Interviewer: What surface does the binder cover?

Designer: A largely helical face of a DUF4164 family protein from Pseudomonadota, with a hydrophobic patch bordered by charged side chains. The structures and binding effects discussed here come from prediction, not measurement.

Interviewer: The target sequence is: MADGNDAQRELNEITGALDVLFTLRVEFATWLEEAQSEERKEELDNVFRHVAAMEEEFQRRREAIAKQLAGG

The starting antibody Fv, numbered sequentially along each chain, is: VH: QVQLVQSGAEVKKPGASVKLSCKASGFTFTAYYISWVRQAPGQGLEWMGEIDPKSGETNYAQKFQGRVTITADTSTSTAYMELSSLRSEDTAVYYCARHLIYKPDPIGDGSIVLIISWGQGTLVTVSS VL: DIQMTQSPSSLSASVGDKVTITCHASQGISDSLAWYQQKPGKAPKPLIYAASRLLSGVPSRFSGGGSGADYTLTISSLQPEDFATYYCQQSYRYPITFGQGTKVEIK

How do they meet?

Designer: I'll call antibody residues heavy or light; the rest are the target's. Heavy CDR-H3 lies across Phe22 and Val26 and reaches Arg62 and Ala66, while CDR-H1 meets Asp45, Phe48 and Arg49. Salt bridges join heavy Lys54 to Glu56, heavy Arg98 to Glu33, and light Arg53 to Asp19.

Interviewer: What happens with heavy tyrosine 102 to phenylalanine and heavy serine 117 to asparagine, both in CDR-H3?

Designer: The mutant comes out behind in the prediction. Phenylalanine still covers Leu18, Asp19 and Phe22 but lacks the hydroxyl to bond with Asp19's backbone. Asparagine keeps the hydrogen bond to Glu33, while heavy Thr28 loses its bonds to Asp45. Neither mutation can be singled out, and the start remains the working design.

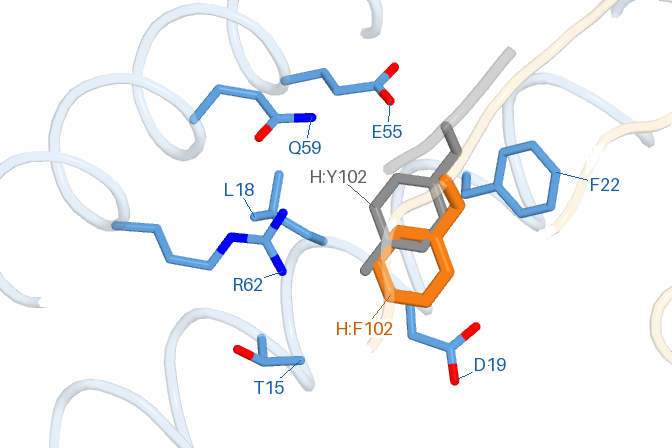
Heavy tyrosine 102 to phenylalanine near Leu18, Asp19 and Phe22, with the old side chain gray, the new orange and target residues blue. The close-ups each come from a single predicted structure, whose polar contacts are dashed; the discussion ignores those that don't recur across predictions.

Interviewer: And light tyrosine 49 to leucine, in the framework?

Designer: It underperforms in silico. Leucine still touches Phe22 and Val26, but heavy Leu114 loses contact with Val26. A broad aromatic ring may fill this spot better.

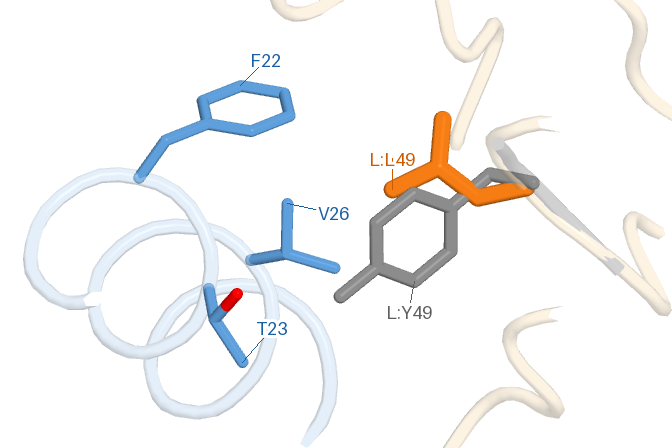
Light tyrosine 49 to leucine beside Phe22, Thr23 and Val26.

Interviewer: How about heavy proline 106 to methionine with heavy isoleucine 112 to proline?

Designer: The pair is predicted to diminish binding. Methionine gives up the old proline's contacts with Arg62 and Ala66, though the new proline still meets Phe22. Heavy Lys103 and Pro104 lose their backbone hydrogen bonds to Arg62, suggesting that moving prolines reshapes CDR-H3.

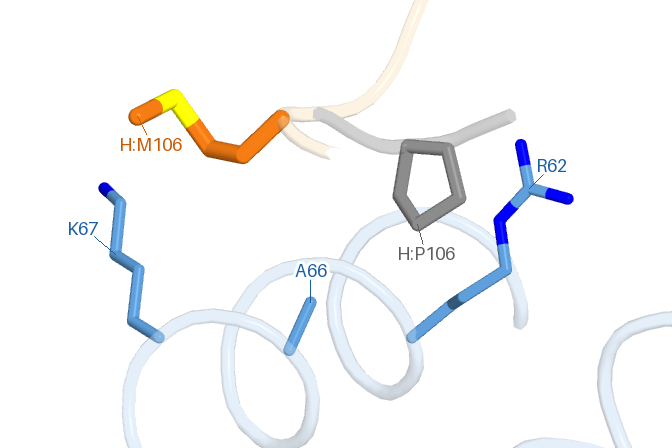
Heavy proline 106 to methionine near Arg62, Ala66 and Lys67.

Interviewer: Heavy threonine 28 to lysine, in CDR-H1?

Designer: That is inferior by the score. Threonine hydrogen-bonds to both Asp45 and Arg49, whereas lysine finds no lasting partner. A short hydroxyl side chain probably suits this mixed-charge spot better than a long positive one.

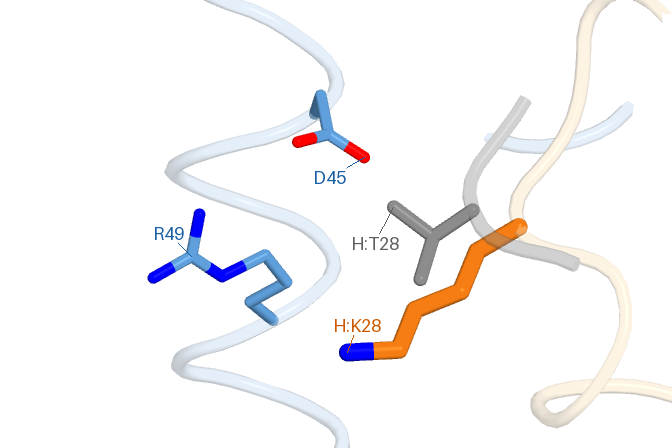
Heavy threonine 28 to lysine near Asp45 and Arg49.

Interviewer: What of heavy alanine 31 to valine with heavy isoleucine 107 to tyrosine?

Designer: This mutant comes out ahead in the prediction and becomes the working design. Valine keeps alanine's contact with Phe48, while tyrosine holds Ala66 and also reaches Leu11. Wider hydrophobic coverage may explain the gain, though the two mutations share the credit.

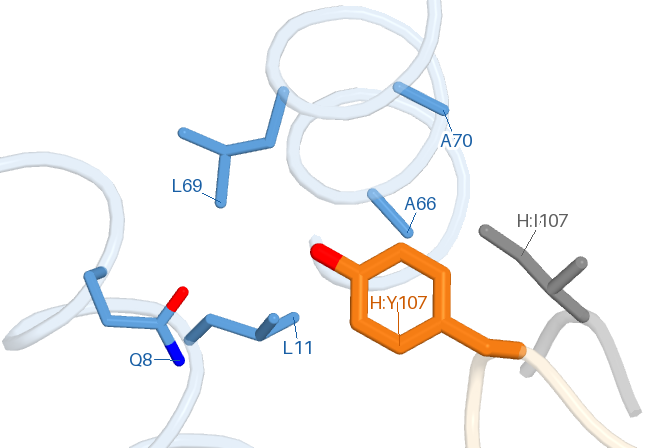
Heavy isoleucine 107 to tyrosine near Leu11, Ala66 and Leu69.

Interviewer: Heavy glycine 26 to methionine and heavy isoleucine 116 to tyrosine?

Designer: The prediction is about level, so neither is kept. Methionine only grazes Leu32, Lys41 and Asp45. Tyrosine firms up faint contacts with Ala29, Thr30 and Glu33, but heavy Val2 loses Glu33 and heavy Tyr32 loses Ala29, perhaps cancelling the benefit.

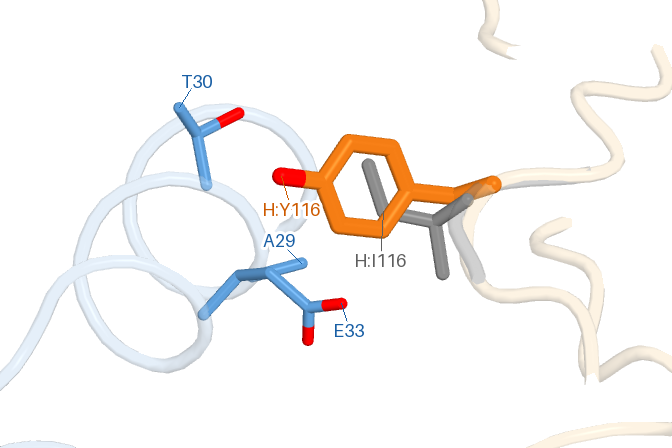
Heavy isoleucine 116 to tyrosine beside Ala29, Thr30 and Glu33.

Interviewer: Does heavy proline 104 to leucine matter?

Designer: It roughly ties in silico and is set aside. Both side chains merely brush Arg62. Heavy Lys54's salt bridge and heavy Tyr102's hydrogen bond disappear, so neither seems essential.

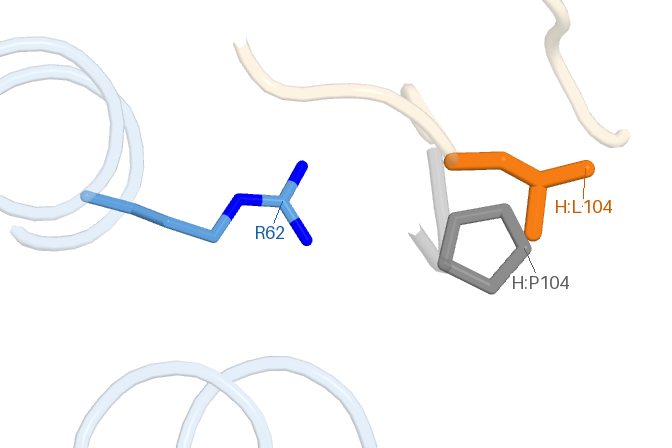
Heavy proline 104 to leucine near Arg62.

Interviewer: Heavy tyrosine 102 to proline, with heavy proline 106 to asparagine?

Designer: These are predicted to diminish binding sharply. Proline abandons the ring's contacts with Leu18, Asp19 and Phe22. Asparagine trades packing against Leu11 and Arg62 for a hydrogen bond to Thr15, and heavy Lys103 releases Arg62. Lost packing and an altered backbone probably both contribute.

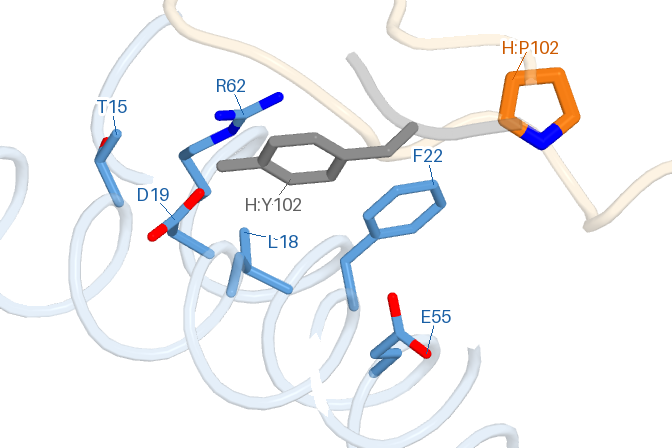
Heavy tyrosine 102 to proline near Leu18, Asp19 and Phe22.

Interviewer: And heavy tyrosine 102 to glutamine with light leucine 55 to glutamate?

Designer: The mutant underperforms in silico. Glutamine retains only Phe22 among tyrosine's partners. Glutamate, in CDR-L2, turns a faint touch on Thr30 into a hydrogen bond, which apparently cannot make up for the missing ring.

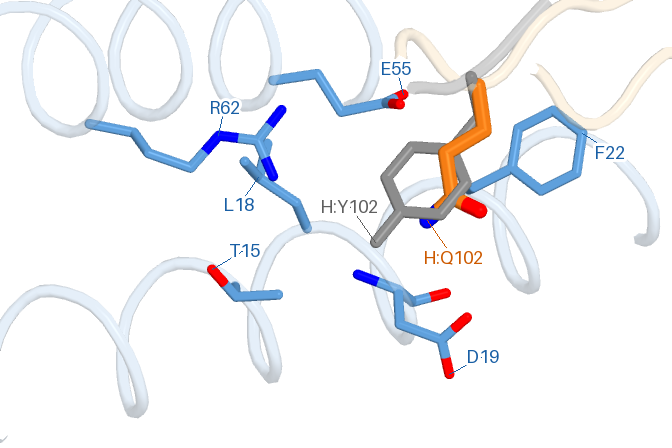
Heavy tyrosine 102 to glutamine near Leu18, Asp19 and Phe22.

Interviewer: Heavy phenylalanine 27 to leucine and heavy serine 117 to alanine?

Designer: Predicted binding hardly moves, and the working design stands. Leucine settles against Glu42 and Asp45, where phenylalanine only skimmed Leu32 and Asp45. Alanine cannot hydrogen-bond to Glu33, a loss that is either minor or offset.

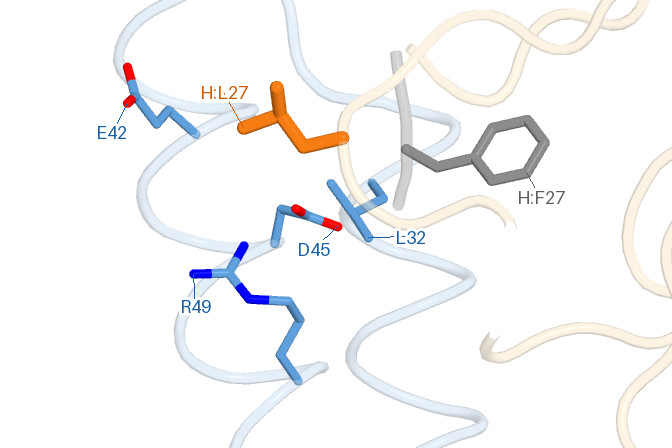
Heavy phenylalanine 27 to leucine among Leu32, Glu42, Asp45 and Arg49.

Interviewer: What does heavy isoleucine 101 to lysine do?

Designer: It is predicted to boost binding, and joins the working design. Either residue bonds to Arg25 through its backbone, so the contacts don't explain the gain. Lysine might complement the target's overall negative charge.

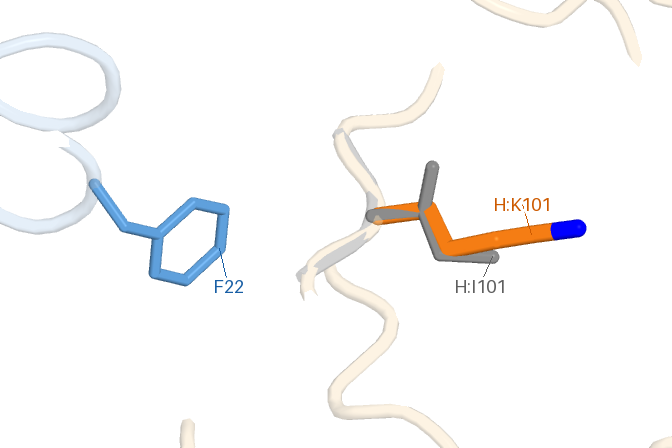
Heavy isoleucine 101 to lysine near Phe22.

Interviewer: Heavy lysine 103 to glutamine with heavy proline 106 to tyrosine?

Designer: They are about even by the score and are not adopted. Glutamine preserves the backbone bond to Arg62, though heavy Pro104 loses its own. Tyrosine stays against Arg62 and exchanges Leu11 for Glu63 and Ala66, so proline appears replaceable when packing survives.

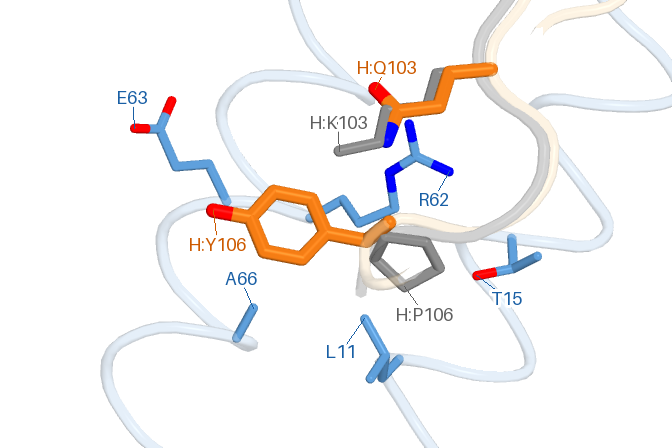
Heavy proline 106 to tyrosine and lysine 103 to glutamine near Leu11, Arg62, Glu63 and Ala66.

Interviewer: Heavy tyrosine 107 to aspartate and light tyrosine 49 to aspartate?

Designer: That combination comes out behind in the prediction. The heavy aspartate lets go of Leu11 and Ala66, the light one scarcely reaches Phe22 and Val26, and light Arg53 loses its salt bridge. Small charged groups are likely poor partners for these nonpolar surfaces.

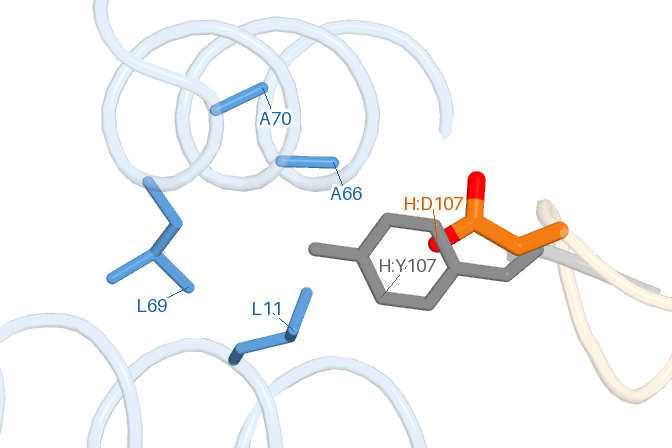
Heavy tyrosine 107 to aspartate near Leu11, Ala66 and Leu69.

Interviewer: Heavy tyrosine 102 to tryptophan with light tyrosine 49 to phenylalanine?

Designer: In silico it is a draw, so both tyrosines stay. Tryptophan covers Leu18, Asp19 and Phe22 without the hydrogen bond, and phenylalanine keeps Phe22 and Val26. The rings seem to matter more than the hydroxyls.

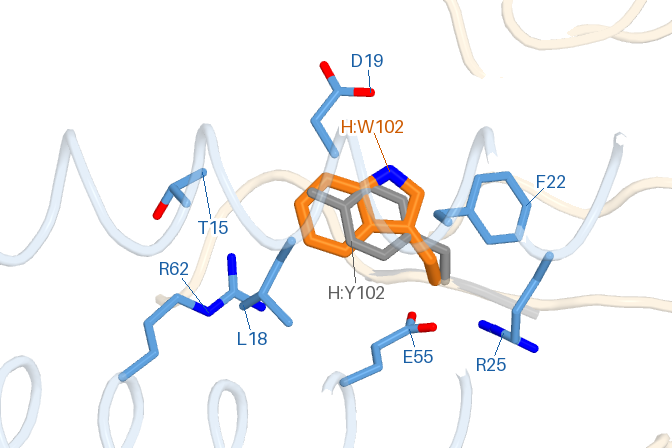
Heavy tyrosine 102 to tryptophan near Leu18, Asp19 and Phe22.

Interviewer: Heavy valine 31 to isoleucine and heavy tyrosine 107 to arginine?

Designer: The result is inferior by the score. Isoleucine adds Arg49 to its Phe48 contact, but heavy Thr28 loses its hydrogen bond to Arg49. Arginine keeps Ala66 and loses Leu11, as heavy Pro106 also does. Either crowding near Arg49 or uncovering Leu11 could be responsible.

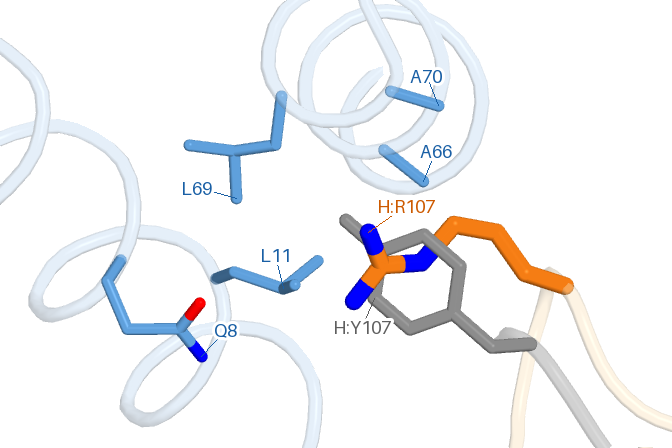
Heavy tyrosine 107 to arginine near Leu11, Ala66 and Leu69.

Interviewer: Heavy glycine 26 to aspartate with heavy phenylalanine 27 to tyrosine?

Designer: This mutant outperforms the working design in silico and replaces it. Where glycine only brushed Leu32, aspartate forms a salt bridge with Lys41, despite the like charge of nearby Glu38. Tyrosine stays as peripheral as phenylalanine, and heavy Gln1 gains a backbone bond with Ala35. The salt bridge is a plausible cause, but neither mutation appears alone.

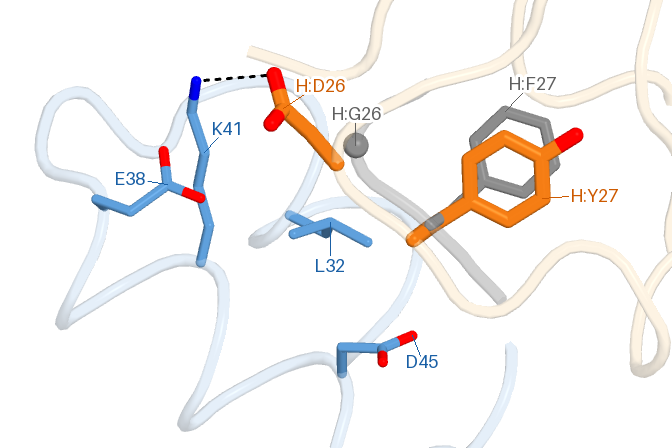
Heavy glycine 26 to aspartate and phenylalanine 27 to tyrosine near Leu32, Glu38, Lys41 and Asp45.

Interviewer: Which design is best overall?

Designer: That one, carrying heavy Asp26, Tyr27, Val31, Lys101 and Tyr107. It comes out far ahead of the start in the prediction, with a confidently modelled interface. Its sequence is: VH: QVQLVQSGAEVKKPGASVKLSCKASDYTFTVYYISWVRQAPGQGLEWMGEIDPKSGETNYAQKFQGRVTITADTSTSTAYMELSSLRSEDTAVYYCARHLKYKPDPYGDGSIVLIISWGQGTLVTVSS VL: DIQMTQSPSSLSASVGDKVTITCHASQGISDSLAWYQQKPGKAPKPLIYAASRLLSGVPSRFSGGGSGADYTLTISSLQPEDFATYYCQQSYRYPITFGQGTKVEIK

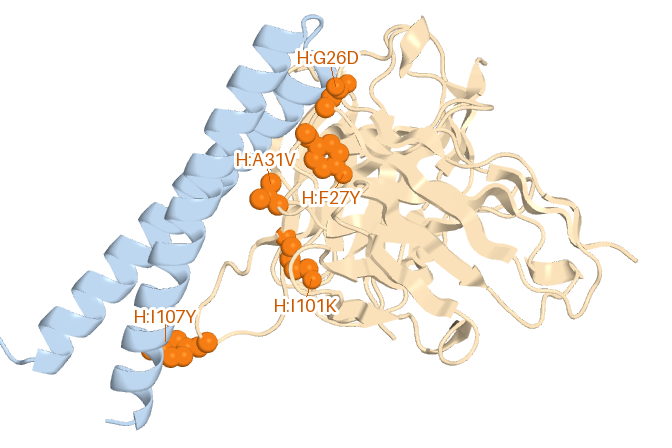
The final complex, with the target pale blue, the binder pale orange and side chains that differ from the start as orange spheres.

Interviewer: So what does this target want?

Designer: The predictions favor aromatic rings at heavy 102, against Leu18 and Phe22, and at light 49, against Phe22 and Val26, with hydrophobic heavy Leu100, Ile112 and Leu114 completing that core. They favor threonine at heavy 28 for Asp45 and Arg49, lysine at heavy 101, and a CDR-H3 backbone that can bond to Arg62. With support only from paired mutations, they also favor tyrosine at heavy 107 spanning Leu11 and Ala66, valine at heavy 31 against Phe48, and aspartate at heavy 26 facing Lys41, with tyrosine beside it.

They argue against lysine at heavy 28, introducing proline at heavy 102 or 112 while removing it at 106, and replacing the rings at heavy 102, heavy 107 or light 49 with nonaromatic side chains, especially polar or charged ones.